Client: The target is small nuclear ribonucleoprotein E, and the binder is a nanobody. Both chains are numbered sequentially from their first residue.
Target sequence: MSSHKATGKKSMLPPINLIFKYLQQQSPVTIWLYEQTQSRIQGKIRGFDEFMNIVIDDAVEISTKDGSKEELGRILLKGDNITLISSLDV
Starting binder sequence, the first parent: QVQLVESGGGLVQAGGSLRLSCVVSGSISNVIQMGWYRQAPGKQRELVAAILSSGRTAYVDSVKGRFTISKDNAKKTVYLQMNSLKPEDTADYFCNLISYGDTIKEVWGQGTQVTVSS

A model of the two together, with the target as the first chain:
Amino acid sequence: MSSHKATGKKSMLPPINLIFKYLQQQSPVTIWLYEQTQSRIQGKIRGFDEFMNIVIDDAVEISTKDGSKEELGRILLKGDNITLISSLDV
Amino acid sequence: QVQLVESGGGLVQAGGSLRLSCVVSGSISNVIQMGWYRQAPGKQRELVAAILSSGRTAYVDSVKGRFTISKDNAKKTVYLQMNSLKPEDTADYFCNLISYGDTIKEVWGQGTQVTVSS
Repeated sequence: MSSHKATGKKSMLPPINLIFKYLQQQSPVTIWLYEQTQSRIQGKIRGFDEFMNIVIDDAVEISTKDGSKEELGRILLKGDNITLISSLDV
Repeated sequence: QVQLVESGGGLVQAGGSLRLSCVVSGSISNVIQMGWYRQAPGKQRELVAAILSSGRTAYVDSVKGRFTISKDNAKKTVYLQMNSLKPEDTADYFCNLISYGDTIKEVWGQGTQVTVSS
């Protein structure tokens, strides 16, 4: 069997230690979504799985156009929609 | 409805071992994460170890190499094996479960006290 492009996705697990550190520290994070480039999500990670499905507490949707905010509370973000996760304080 | 019941806490000398158990009752579908948290008097509850639905595990630095989280799906039980215990491990230990389905659910147990004497 050739170990070409298709097999790499299944073996690429999320960086569990980084996500775990955000969870442990209750660090605010910013999450960027593939098909909603006009907004981003900020909140605190509450739990996650190996497919990057992530429960976010105190979630806020922030418009990238004008900075307006919508409080979402506790949400689940499906991993296939997540582009990037970063810490707010660095 | 889902309930978590912890057991296995107690008094142990420094350097000793304890094994905590968390029995899950009720329907448990779409669990994304289970974990153990602890809370010492006057301190905030902190995550100690997590286990994902796949069986992958993660630990805070202070317990790596000493604590092991594991699960037995047939018994609906999650364990925390605590070795080389230190007085600073003294706390109430809580089992936690996060799942989703129609709604996101987070469930806590009532806790089990661990006291490590020097």

Consultant: Every structure and every binding effect we discuss here is computed, not measured in a laboratory.

Client: We are trying to decide which designs to keep, so may I ask about p.Tyr100Arg first? Tyr100 is in the binder's CDR3, where it lies against the target's Leu76 and hydrogen-bonds to the target's Lys78. Should this variant bind worse than the parent?

Consultant: Yes, it is predicted to bind worse than the parent, so the starting design stays. The model finds no reliable position for Arg100, and both of tyrosine's contacts go. A likely reason is charge: arginine and the target's Lys78 are both positive, and arginine has no aromatic ring to lay against Leu76.

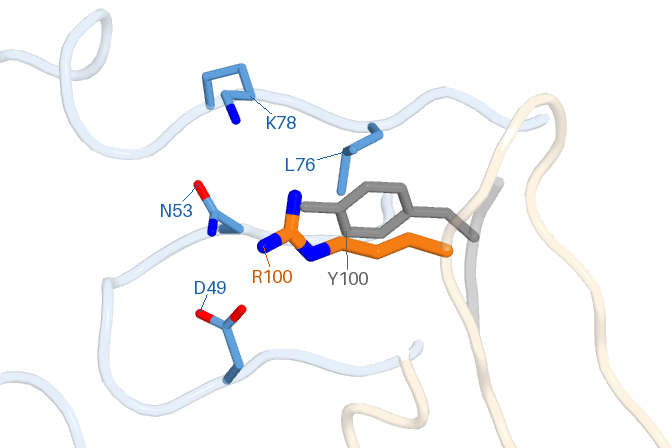
Close-up of p.Tyr100Arg, with the old side chain in gray, the new one in orange and the target's Asp49, Asn53, Leu76 and Lys78 in blue. Each close-up shows one of several predicted models, with close polar atoms joined by dashes; only those that persist from model to model count as bonds in the text.

Client: Assume p.Ala58Gln is introduced. Ala58 sits in CDR2 and makes a small contact with the target's Phe20, on a helix. Is binding predicted to drop?

Consultant: No, it is predicted to stay about level, and the parent is unchanged. Gln58 still touches Phe20, and it adds contact with the target's Ile16 and a hydrogen bond to the target's Asn17. Elsewhere, the binder's Glu106 loses some of its packing against the target's Arg46. Perhaps the gains and the loss roughly cancel.

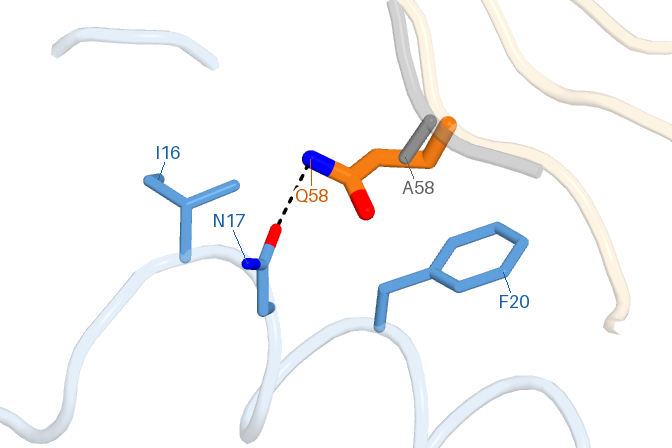
Close-up of p.Ala58Gln, with the target's Ile16, Asn17 and Phe20.

Client: Next is p.Ser54Arg, also in CDR2. Ser54 is a short side chain resting against the target's Glu50, in a loop. What happens to binding?

Consultant: Binding is predicted to increase, so this design becomes the parent. Arg54 covers both Glu50 and the target's Phe51, and its backbone hydrogen-bonds to Glu50. The backbones of the neighbouring Ser53, Gly55 and Arg56 now do the same. The likely reason is that a long, positive side chain suits a negative glutamate better than a small neutral one does.

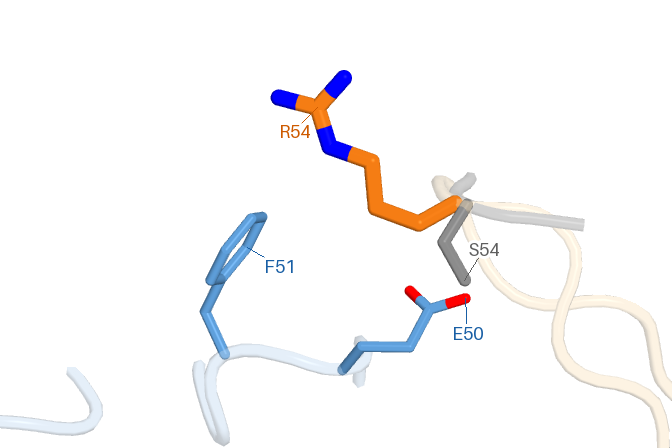
Close-up of p.Ser54Arg, with the target's Glu50 and Phe51.

Client: Should p.Ile98Asp be avoided? Ile98 is a greasy CDR3 residue lying against the target's Arg46, on a strand.

Consultant: Yes, binding is predicted to drop by a large margin, and the parent stays. This happens even though Asp98 forms a salt bridge with Arg46, and the binder's Asn96 gains a hydrogen bond to that same arginine. The new charge pair apparently doesn't repay the loss of isoleucine's greasy bulk. A favourable contact on paper is not always a favourable trade.

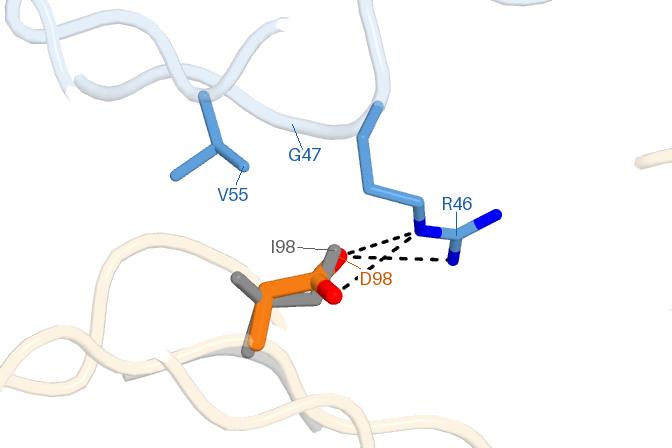
Close-up of p.Ile98Asp, with the target's Arg46, Gly47 and Val55.

Client: For p.Glu106Asp, the negative charge stays but the side chain gets shorter. Glu106, in CDR3, forms salt bridges with the target's Arg46 and Arg74. Should this design bind worse than the parent?

Consultant: No, it is predicted to bind better, and it becomes the new parent. Asp106 keeps both salt bridges and now packs against Arg74. Nearby, Asn96 gains a hydrogen bond to Arg46, and Ile98 reaches the target's Val55. The shorter acid may simply let the neighbouring residues settle closer while keeping the charge pairing.

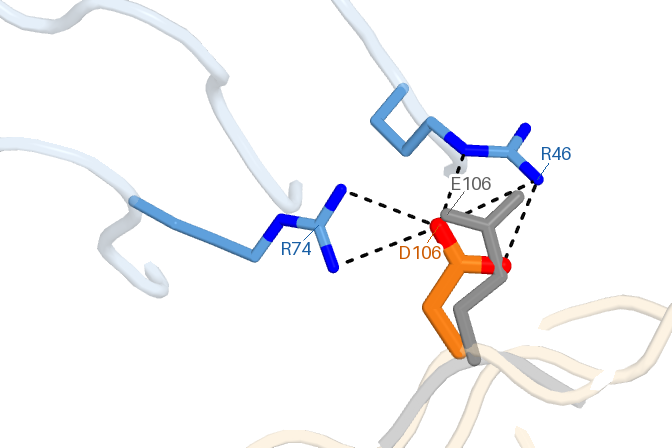
Close-up of p.Glu106Asp, with the target's Arg46 and Arg74.

Client: Assume the same position now takes p.Asp106Trp, giving up the acid that pairs with Arg46 and Arg74 for a large aromatic ring. Is binding predicted to drop?

Consultant: Yes, it is predicted to drop, so Asp106 remains in the parent. Trp106 lies against both arginines but cannot form a salt bridge with either. Hydrogen bonds from the binder's Tyr37 and Asn96 to Arg46 also disappear. The likely cause is the missing negative charge, which surface contact alone doesn't replace.

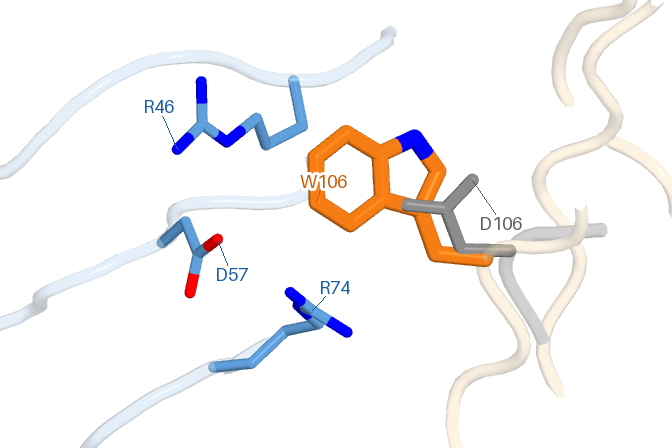
Close-up of p.Asp106Trp, with the target's Arg46, Asp57 and Arg74.

Client: Two CDR2 replacements come together next: p.Ser53Asn and p.Gly55Leu. Ser53 hydrogen-bonds to the target's Glu50 through both its backbone and its side chain, and Gly55 does so through its backbone. What happens to binding?

Consultant: Binding is predicted to decrease, and the parent stays. Both backbone hydrogen bonds to Glu50 survive, but the one from the side chain at position 53 is lost. Leucine is also far bulkier than glycine, which may strain this tight stretch. With both changes made at once, this design cannot say which one does the harm.

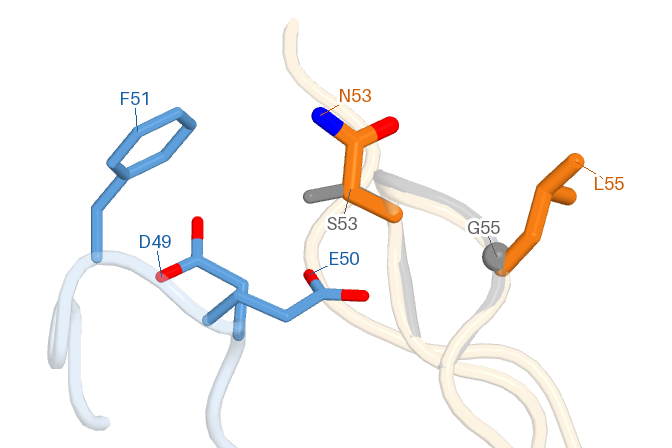
Close-up of p.Ser53Asn with p.Gly55Leu, with the target's Asp49, Glu50 and Phe51.

Client: Should p.Asp106Thr be avoided? It returns to the residue that pairs with Arg46 and Arg74, this time with a small, polar, uncharged side chain.

Consultant: Yes, binding is predicted to drop, and the parent keeps Asp106. Thr106 manages a hydrogen bond to Arg74, but both salt bridges are gone, along with the Tyr37 and Asn96 hydrogen bonds to Arg46. The binder's Val60 gains contact with Phe20, which evidently isn't enough. As with tryptophan, the lost charge is the likely reason.

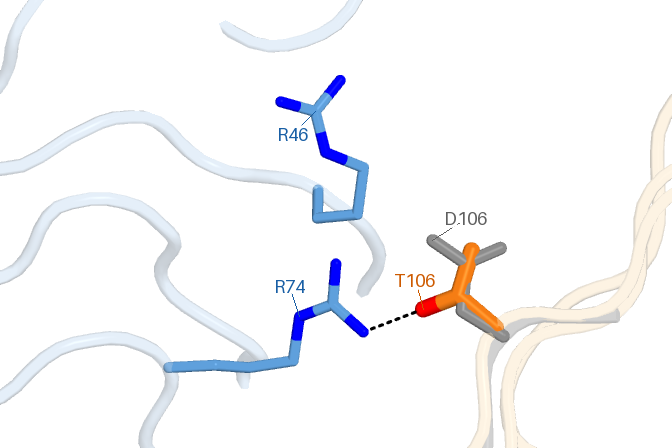
Close-up of p.Asp106Thr, with the target's Arg46 and Arg74.

Client: The next design pairs p.Leu52Val with p.Asp106Gly. Leu52, in CDR2, lies against the target's Phe48, Asp49 and Glu50, while Asp106 holds the two arginines. Should it bind worse than the parent?

Consultant: Yes, it is predicted to be far worse than the parent, which stays. Val52 keeps the same three neighbours, whereas Gly106 has no side chain to offer and makes only faint contact with Arg74. Tyr37 and Asn96 lose their hydrogen bonds to Arg46, and Tyr100 loses its bond to Lys78. The missing acid probably contributes, since other uncharged residues at 106 also do poorly, but the share owed to Val52 is unknown.

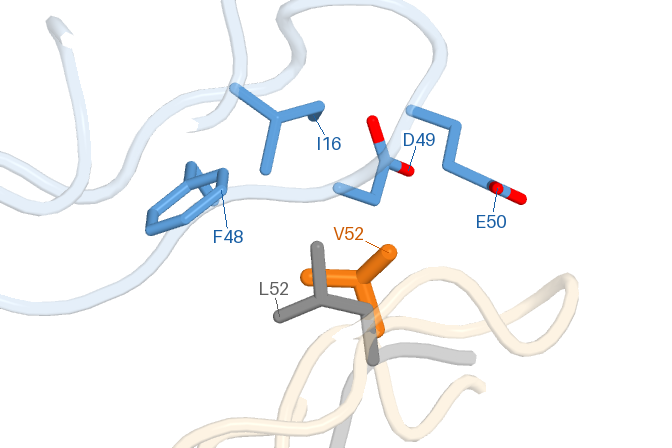
Close-up of p.Leu52Val, with the target's Ile16, Phe48, Asp49 and Glu50.

Client: Assume p.Arg56Thr and p.Thr57Ala are introduced together in CDR2. Arg56 touches the target's Ile16 and Glu50, hydrogen-bonds to Asn17, and also bonds to Glu50 through its backbone. Thr57 has no steady contact with the target. Is binding predicted to drop?

Consultant: No, it is predicted to rise, and this design becomes the parent. Thr56 keeps the backbone bond to Glu50 and adds one from its side chain, but gives up Ile16 and Asn17. Leu52 now reaches Ile16, and Val60 touches Phe20. Ala57 still makes no steady contact. These contacts don't fully explain the gain, because an arginine beside a glutamate ought to be welcome too. Nor can the credit be divided between the two replacements.

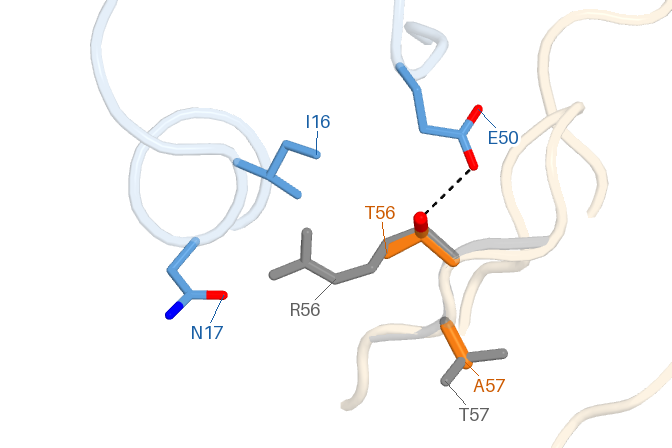
Close-up of p.Arg56Thr with p.Thr57Ala, with the target's Ile16, Asn17 and Glu50.

Client: Now p.Thr103Gly, in CDR3. Thr103 has no steady contact with the target. What happens to binding?

Consultant: Binding is predicted to stay put, and the parent is unchanged. Gly103 makes no steady contact either, and the only shift is that the binder's Ile32 now touches the target's Gly47. A side chain that doesn't meet the target has little to lose there directly.

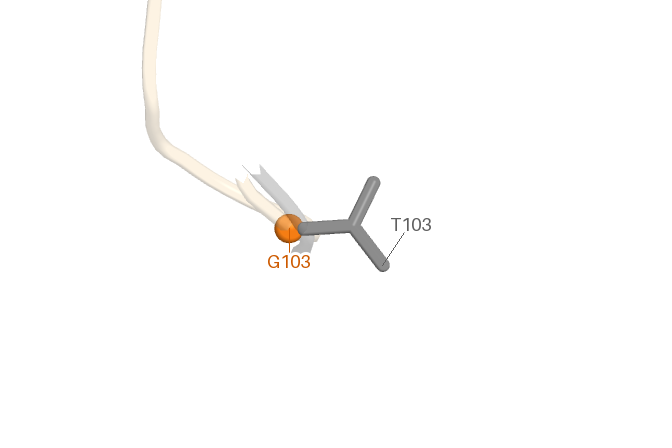
Close-up of p.Thr103Gly, where no target residue is close enough to be drawn.

Client: Should p.Gln33Met be avoided? Gln33 is in CDR1. It rests on Gly47, and its side chain hydrogen-bonds to the backbone of the target's Phe48.

Consultant: Not necessarily; it is predicted to be neutral, and the parent stays. Met33 loses the hydrogen bond but keeps Gly47 and gains the target's Leu23. A greasy contact may be standing in for a polar one.

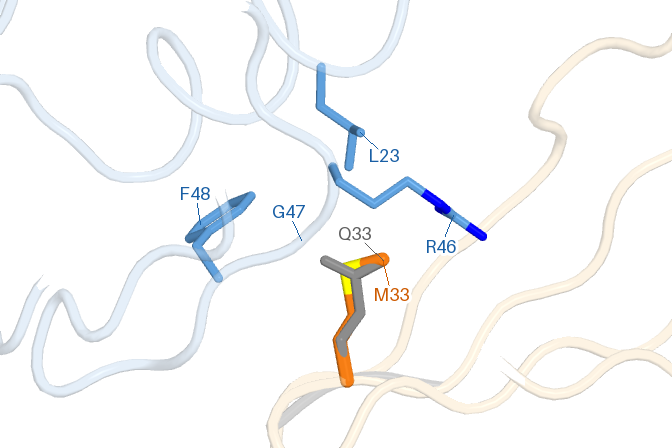
Close-up of p.Gln33Met, with the target's Leu23, Arg46, Gly47 and Phe48.

Client: Another pair: p.Ile32Met in CDR1 and p.Ala50Lys in CDR2. Ile32 packs against Phe48 and Asp49, and Ala50 against Phe20. Should this design bind worse than the parent?

Consultant: Yes, it is predicted to be worse, and the parent stays. Met32 actually touches more of the target, adding Gly47, Asn53, Ile54 and Val55, and Tyr100 gains a hydrogen bond to Asn53. Lys50 still meets Phe20. However, Leu47 loses Leu23, Val60 loses Phe20 and Ile98 loses Val55. One suspicion is that a long, charged lysine disturbs the greasy patch around Phe20, but the pair doesn't separate its effect from methionine's.

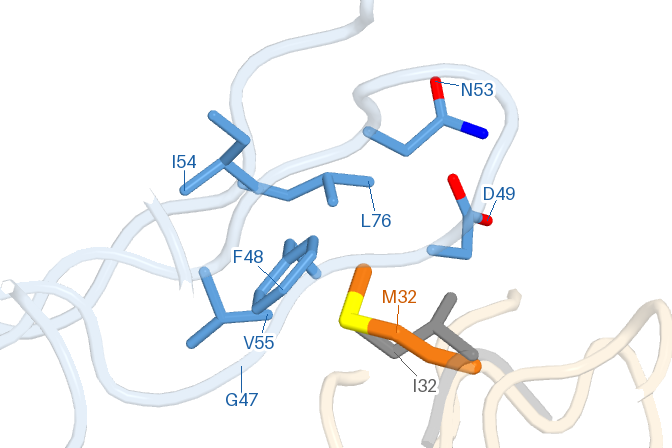
Close-up of p.Ile32Met, with the target's Gly47, Phe48, Asp49, Asn53, Ile54, Val55 and Leu76.

Client: Assume p.Ile32Val on its own, trimming the side chain that lies against Phe48 and Asp49. Is binding predicted to drop?

Consultant: No, it is predicted to stay about level, so the parent is kept. Val32 holds the same two contacts. Valine is only slightly smaller and just as greasy, which probably explains the small effect.

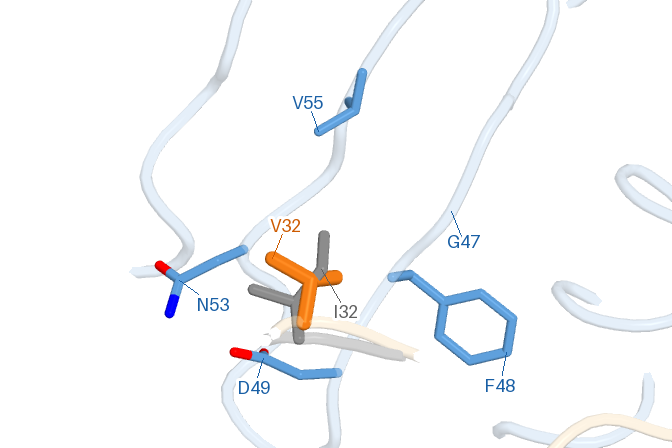
Close-up of p.Ile32Val, with the target's Gly47, Phe48, Asp49, Asn53 and Val55.

Client: Back to position 58 with p.Ala58Leu, which puts a larger greasy side chain where alanine touches Phe20. What happens to binding?

Consultant: Binding is predicted to stay about where it is, and the parent remains. Leu58 reaches Ile16 and Phe48 as well as Phe20, but Gln33 loses Gly47 and Leu52 loses Ile16. The added bulk seems to take over contacts as much as it creates them.

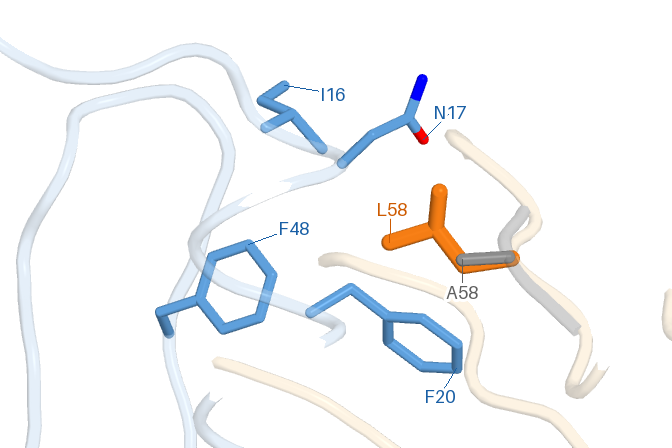
Close-up of p.Ala58Leu, with the target's Ile16, Asn17, Phe20 and Phe48.

Client: Last, p.Ser53Asn alone, without the leucine at 55. Ser53 bonds to Glu50 through both backbone and side chain. Should it be avoided?

Consultant: Not necessarily; it is predicted to be neutral, and the parent stands. Asn53 keeps the backbone bond and loses the side-chain one, just as in the earlier pair. Since that loss costs little here, Leu55 becomes the likelier source of the pair's drop, although the two replacements might also clash only in combination.

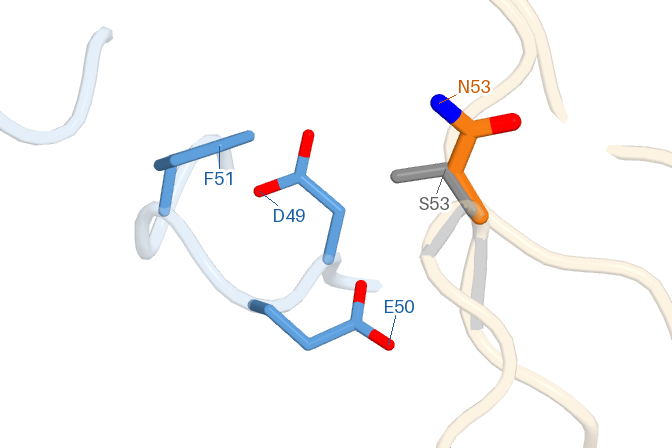
Close-up of p.Ser53Asn, with the target's Asp49, Glu50 and Phe51.

Client: Which design is best overall, then?

Consultant: The one carrying p.Ser54Arg, p.Glu106Asp, p.Arg56Thr and p.Thr57Ala. It is predicted to bind far better than the starting design, and the model is confident of its interface.
Final binder sequence: QVQLVESGGGLVQAGGSLRLSCVVSGSISNVIQMGWYRQAPGKQRELVAAILSRGTAAYVDSVKGRFTISKDNAKKTVYLQMNSLKPEDTADYFCNLISYGDTIKDVWGQGTQVTVSS

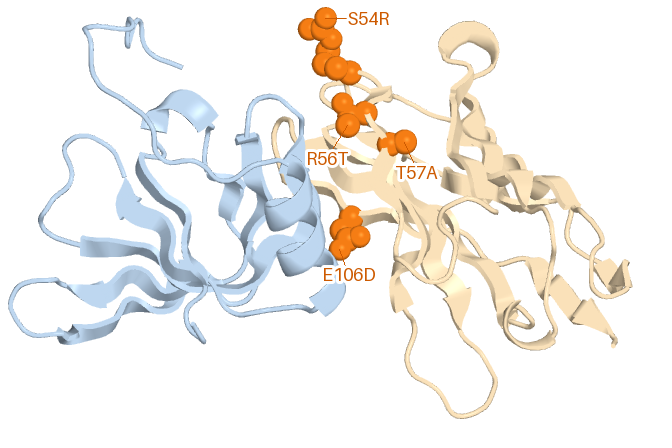
The whole final complex, with the target in pale blue, the binder in pale orange and the side chains that differ from the start as orange spheres.

Client: What does this target want from a binder?

Consultant: The predictions favor matching three neighbouring surfaces. The first is the positive pair, Arg46 and Arg74. It calls for an acid at binder position 106, with aspartate preferred to glutamate. Tryptophan and threonine both fall short there, as does glycine, though that was tried only alongside p.Leu52Val.

The second is the loop at Glu50. It favors a long positive side chain at 54, with the backbones of residues 53 to 56 bonding to the same glutamate. Threonine at 56 with alanine at 57 helps as a pair. Serine or asparagine serves at 53, while glycine at 55 looks worth keeping, with some doubt.

The third is greasy. Ile98 should stay greasy, because an acid there is costly even when it pairs with Arg46. Tyr100 suits Leu76 and Lys78, where arginine does not. Leu47, Ala50 and Val60 gather around Phe20, and a lysine at 50 is a risk, though it was tested only together with Met32. Ile104 lies against Val55, Ile75 and Leu76, but no replacement tests it.

Some positions look forgiving: valine at 32, methionine at 33, glutamine or leucine at 58 and glycine at 103 all leave predicted binding about level. The main things to avoid are removing the acid at 106, placing a positive charge near Lys78, and counting new contacts without asking what they displace.